# Substitutions in a minibinder against ribosomal protein uL18

The target was large ribosomal subunit protein uL18 from Rhizobium leguminosarum bv. trifolii.

Target sequence: MASRKEALARRANRVRRHLKSVANGRPRLSVHRSSKNIYAQVIDDVAGKTLAAASTLDKDLRGSLKTGADTAAAALVGKLVAERASKAGVTDVVFDRGAFIYHGRIKALADAAREGGLTF

Starting binder, 80 residues: SDPVMISVLMRYARAARDYGLELGLSQEEIDRMMDRLEEALMRIRAEVGGDEEEFARRARELGEEAARRLLELKEALEAQ

Computed backbone of the complex, before any changes:
Amino acid sequence: MASRKEALARRANRVRRHLKSVANGRPRLSVHRSSKNIYAQVIDDVAGKTLAAASTLDKDLRGSLKTGADTAAAALVGKLVAERASKAGVTDVVFDRGAFIYHGRIKALADAAREGGLTF
Amino acid sequence: SDPVMISVLMRYARAARDYGLELGLSQEEIDRMMDRLEEALMRIRAEVGGDEEEFARRARELGEEAARRLLELKEALEAQ
């Protein structure tokens, strides 16, 4: 139990250190999921503000979704956040998956965000 | 397109993930905490409708309260 908790914390720390080493002032595409929904935002950490955001809670997506919790929903969120980021003048970002595994819904969101024009 | 709601949820999610790892909370417990905050924010959205300033004020207050309760939980568990 303590060993697993320590391993998860070490993974999160490695991701943060890597992001700092490669960010070079770029906005961050941050992602999260819950049991019901998937969220993404593009954050300017220097200015402390969100430049674009999308989620399965968005009205623009709710008519298109059966659920907020599958890979199809994740792809739609990725495409939408990329479109909104592009309108805000942002294409070059650092991907921040935090402690989530790059798999399933997180991967689907990232793939769709790249297809929608984000570079990372 | 509700950037205030997403911002509140994602700030809380980061805090819950960071403190949850230190406290040994499972991902399932963190997901349930997120589900409850999501439901509360949807209720506020329904109550205030299109008044975006009022929604932002109430959503941020709810997020701050949720973060305070998470910190209180952390301190209580550390005291054991």

All structures and binding effects described here are computed predictions, not experimental findings.

## 1. Ala13Met

With Ala13Met, the binder's predicted association with the target improved greatly. Alanine, in the first helix, had reached only the target's His32, whereas methionine lay against both His32 and Tyr39, probably filling space beside their rings. The binder also repositioned, bringing its Arg17 onto the target's Phe100 and taking its Leu9 off Tyr39. This variant became the reference.

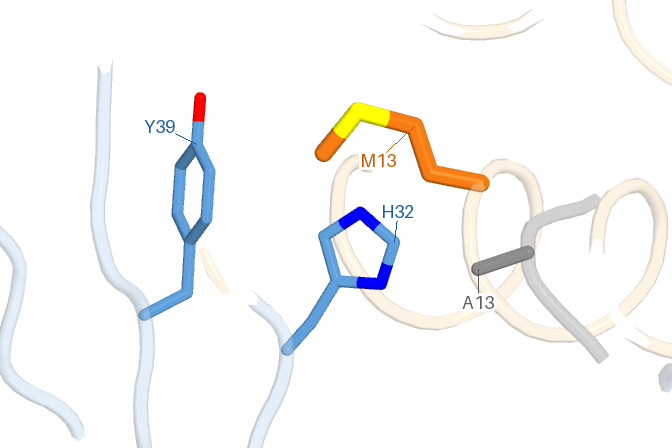
Ala13Met beside the target's His32 and Tyr39, with the old side chain gray, the new one orange and target residues blue. Here and below, any dashes link polar atoms that lie close in one sampled model; some don't hold up in repeat predictions, and the text doesn't count them.

## 2. Asp18Phe

Asp18Phe probably impaired binding severely. The first-helix aspartate had only grazed the target's Ala99, and phenylalanine found no lasting partner. The binder shifted, and its Ser7 lost a hydrogen bond to the target's Thr50. Removing a negative charge near this arginine-rich protein may have mattered, but the direct contacts did not explain so large an effect.

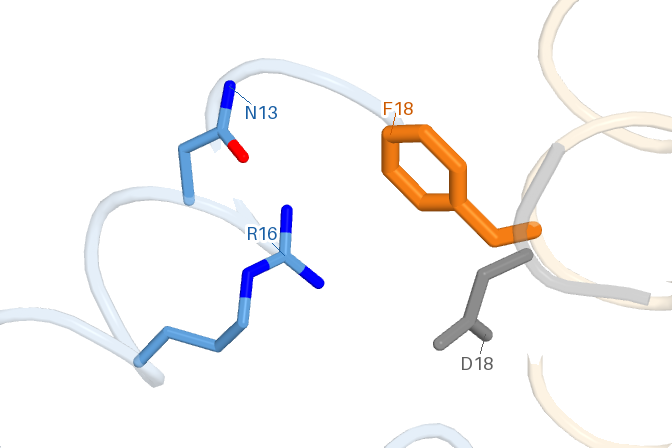
Asp18Phe, with the target's Asn13 and Arg16.

## 3. Arg14Pro

The binder bearing Arg14Pro was predicted to bind less well than the reference. Although near the target's like-charged Arg28, the arginine had formed a salt bridge with Asp96 and a hydrogen bond to Ser30 on the target's strands. Proline traded these for packing against His32, and the pose changed. Lacking a backbone NH, it may also have strained the first helix.

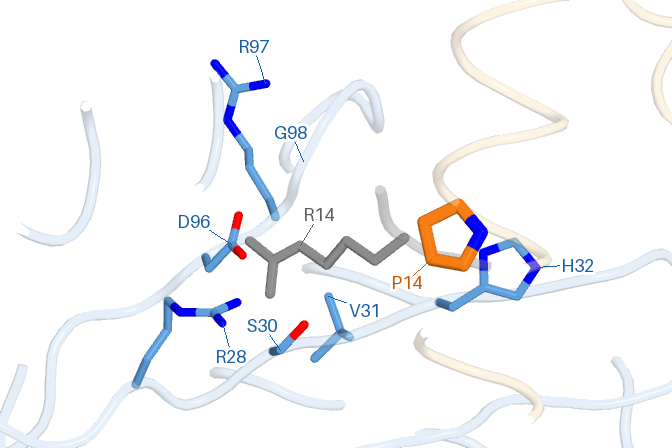
Arg14Pro, with the target's Arg28, Ser30, His32, Asp96 and neighboring residues.

## 4. Asp18Gln

For binding to the target, Asp18Gln was computed to be detrimental. Glutamine merely brushed the target's Arg11 and Ala99, and again the binder moved and lost its hydrogen bond from Ser7 to the target's Thr50. Since both a polar and an aromatic replacement fared worse, I suspect the aspartate's charge or small size was useful.

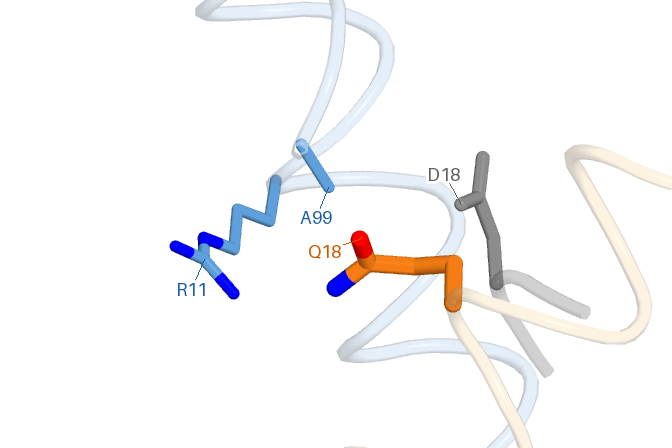
Asp18Gln, with the target's Arg11 and Ala99.

## 5. Glu38Ala

Glu38Ala was expected to lower affinity sharply. From the second helix, the glutamate had hydrogen-bonded to the target's Ser34, Asn37 and Tyr39. Alanine could only rest against the target's Leu57. In the altered pose, the binder's Asp31 gained a salt bridge to the target's Arg33, which apparently could not make up for the missing polar network.

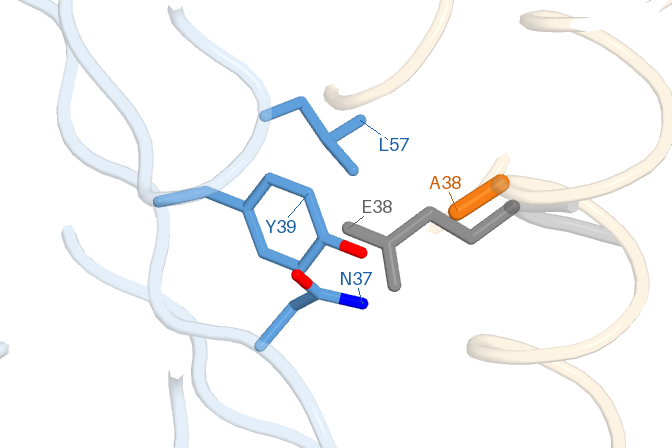
Glu38Ala, with the target's Asn37, Tyr39 and Leu57.

## 6. Arg45Leu

With Arg45Leu, the modelled association deteriorated. This second-helix arginine had no persistent target contact, and leucine only skimmed the target's Leu57. Meanwhile, the binder's Ile6 and Met10 came away from the target's Ala54 and Ser30, respectively. The cost may therefore have been indirect, through looser seating of the first helix.

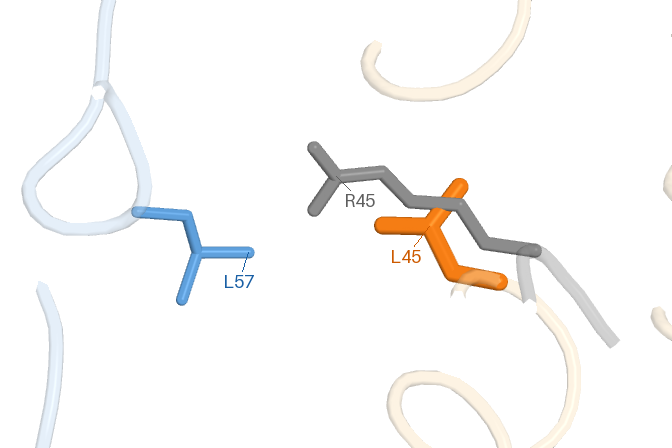
Arg45Leu, with the target's Leu57.

## 7. Ala16Val

Ala16Val probably made little difference to binding. Neither side chain at this first-helix position engaged the target consistently. The binder's Leu9 regained the target's Tyr39 while Met13 left it, with no evident net benefit, so the reference kept its alanine.

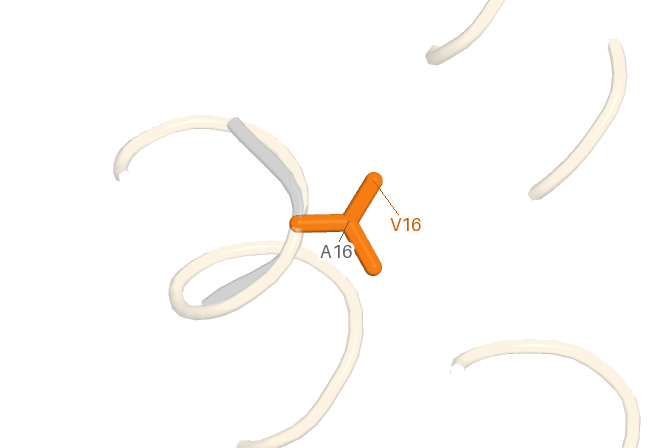
Ala16Val, with no target residue close enough to be drawn.

## 8. Met42Leu

The binder bearing Met42Leu was predicted to hold the target better than the reference. Both side chains reached from the second helix to the target's Leu57, but the branched, less flexible leucine may have fitted more snugly. The binder's Ile6 and Leu9 also settled onto the target's Tyr39, although Ile6 left Ala54. Leu42 joined Met13 in the new reference.

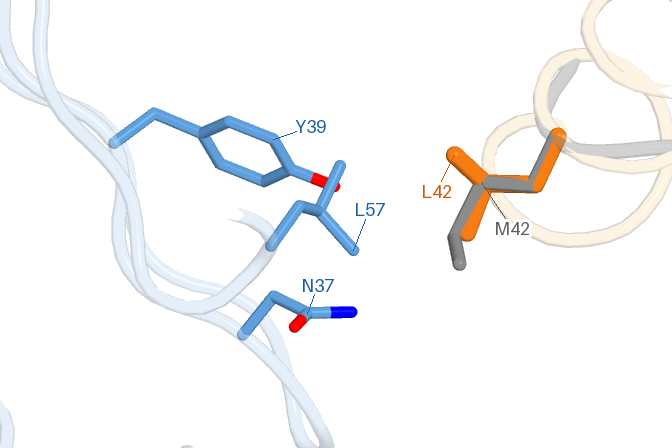
Met42Leu, with the target's Asn37, Tyr39 and Leu57.

## 9. Leu42Trp

In the model, Leu42Trp was strongly detrimental to binding. Tryptophan stayed against the target's Leu57 and even added a hydrogen bond to its Tyr39. However, the binder's Met13 lost contact with Tyr39, and Ser7 lost a hydrogen bond to the target's Gln41. The indole was probably too bulky for a site that suited leucine.

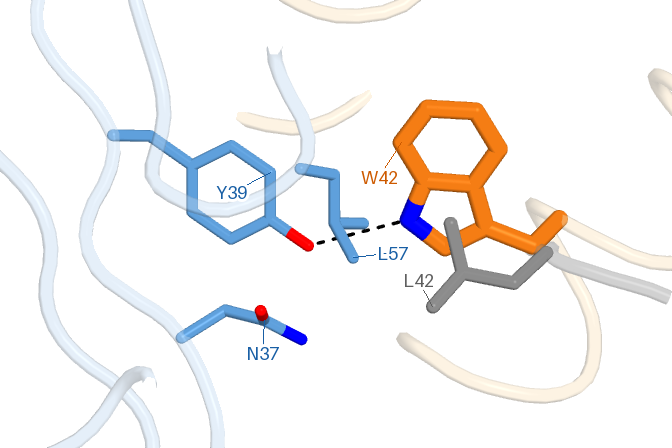
Leu42Trp, with the target's Asn37, Tyr39 and Leu57.

## 10. Pro3Leu

Pro3Leu was expected to reduce affinity substantially. Proline, at the start of the first helix, had lightly touched the target's Ala53, whereas leucine leaned on Ala52. The binder shifted, breaking the backbone hydrogen bond between its Ser1 and the target's Asp58 and pulling Ile6 off the target's Tyr39. Proline's rigidity may have kept this end in register.

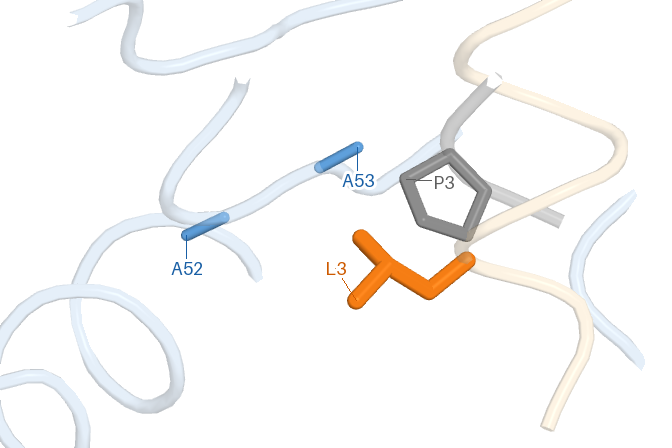
Pro3Leu, with the target's Ala52 and Ala53.

## 11. Met13Phe

With Met13Phe, association seemed to weaken in the prediction. Phenylalanine met the same target residues as methionine, His32 and Tyr39, while the binder's Ser7 lost its hydrogen bond to the target's Gln41. The contacts offered little further explanation, though a rigid ring may have adapted less well than a flexible chain.

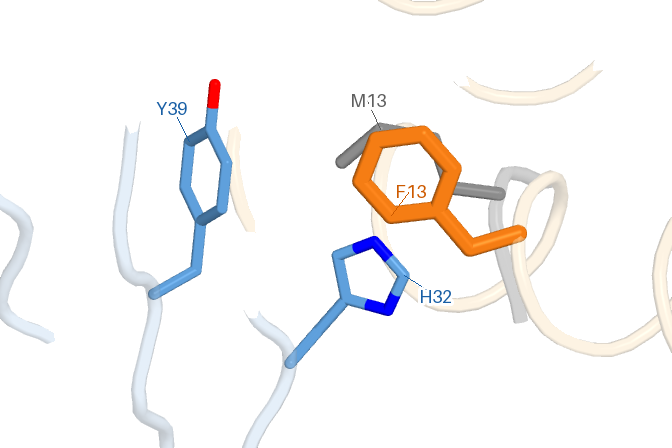
Met13Phe, with the target's His32 and Tyr39.

## 12. Glu22Ser

Glu22Ser probably left binding about where it was. Neither glutamate nor serine at this first-helix position made sustained contact with the target, and the rest of the interface was unchanged. This negative charge therefore seemed dispensable, but the substitution offered no gain and was not kept.

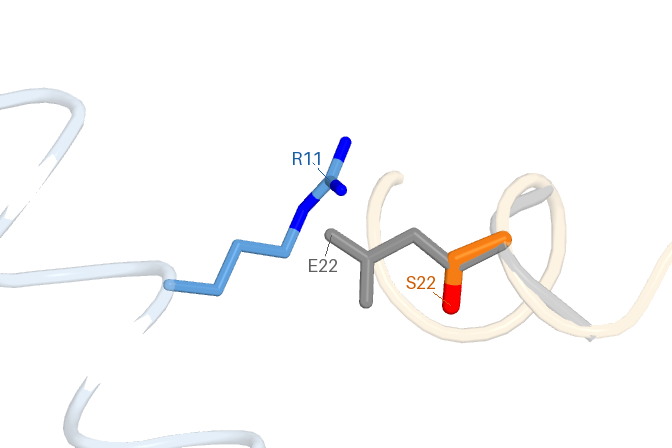
Glu22Ser, with the target's Arg11.

## 13. Ser7Asn

The binder bearing Ser7Asn was predicted to bind more weakly than the reference. From the first helix, serine had hydrogen-bonded to the target's Gln41 and Thr50, while asparagine made only glancing contact with these and Ile43. The binder's Ser1, Ile6 and Met13 also lost their contacts with the target's Asp58, Ala53 and Tyr39, respectively. The larger side chain may have pushed the helix away.

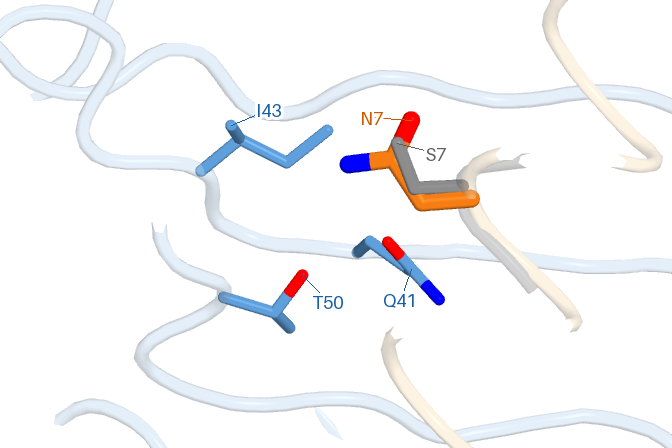
Ser7Asn, with the target's Gln41, Ile43 and Thr50.

## 14. Ser7Ala

For predicted binding, Ser7Ala was beneficial. Alanine also gave up the hydrogen bonds to the target's Gln41 and Thr50, only just touching them. The binder's Ile6, however, gained packing against the target's Ala54 and Ser55, while Met13 slipped off Tyr39. Taken with the asparagine result, this suggested that small size mattered more than hydrogen bonding, and alanine's helix preference may have helped. Ala7 was carried into the reference.

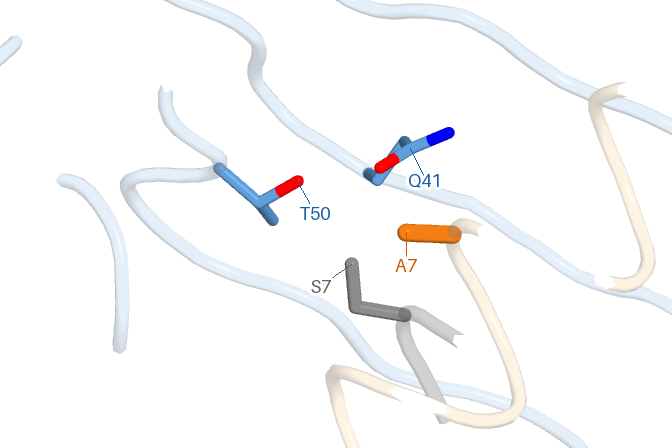
Ser7Ala, with the target's Gln41 and Thr50.

## 15. Asp35His

Asp35His was expected to lower affinity markedly. The second-helix aspartate had hydrogen-bonded to Ser35 in a target loop, whereas histidine sat loosely by Ser35 and Lys36. The binder's Arg14 also stopped packing against the target's His32. A compact, negatively charged acceptor probably suited this lysine-bearing loop better than a largely neutral ring.

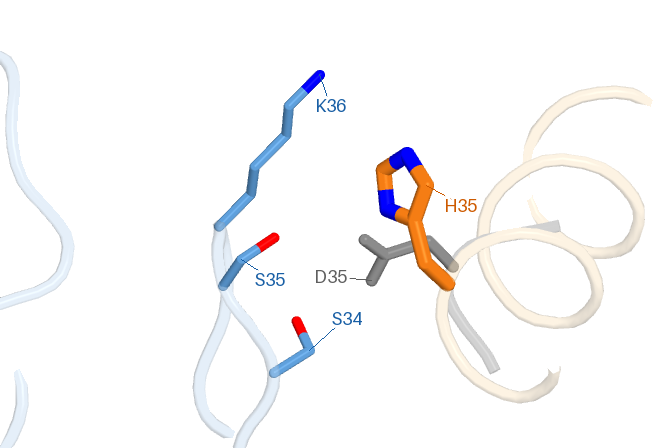
Asp35His, with the target's Ser34, Ser35 and Lys36.

## 16. Met13Arg

With Met13Arg, the computed association deteriorated badly. Arginine kept methionine's contact with the target's His32 and extended to Phe100, but the binder moved and its Ile6 left the target's Ala53, Ala54 and Ser55. Another positive charge near the target's Arg33 may have been unwelcome. Methionine seemed to offer the reach alanine lacked without a rigid ring or a charge.

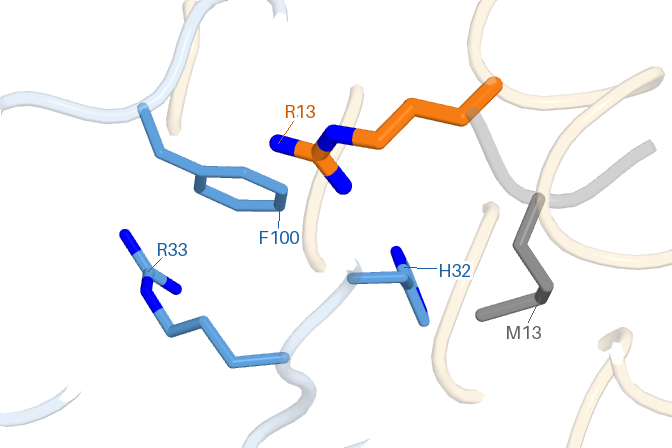
Met13Arg, with the target's His32, Arg33 and Phe100.

## What this target wants from a binder

The best design carried Ser7Ala+Ala13Met+Met42Leu. It was predicted to bind far better than the starting binder, with a confidently modelled interface.

Final binder: SDPVMIAVLMRYMRAARDYGLELGLSQEEIDRMMDRLEEALLRIRAEVGGDEEEFARRARELGEEAARRLLELKEALEAQ

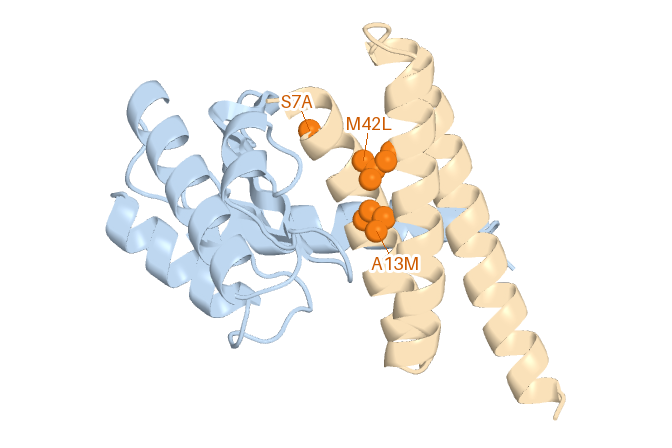
The final complex, with the target pale blue, the binder pale orange and the side chains that differ from the start as orange spheres.

The predictions favored a hydrophobic first-helix face laid across the target's strands. The binder's Ile6 covered the target's Tyr39 and Ala53 to Ser55, Leu9 met Tyr39, and Met10 spanned Ser30 to His32 and Tyr39 to Gln41. Further along, the binder's Arg17 rested on the target's Phe100. None of these binder positions was varied, so their roles were inferred from contacts alone.

Among the binder residues tried, the models preferred a small alanine at position 7, a flexible, uncharged methionine at 13 against the target's His32, and a medium-sized leucine at 42 against the target's Leu57. They also favored keeping the polar anchors: Arg14 paired with the target's Asp96, Asp35 with the target's Ser35, and Glu38 with the target's Ser34, Asn37 and Tyr39. The binder's Pro3, Asp18 and Arg45 were better left alone despite little direct contact, while positions 16 and 22 tolerated the substitutions tried.

The predictions argued against aromatic bulk at binder positions 13, 18 and 42, positive charge at 13, a larger side chain at 7, proline at 14, and loss of the carboxylates at 35 and 38. Side-chain size and fit appeared to count for more than any added contact.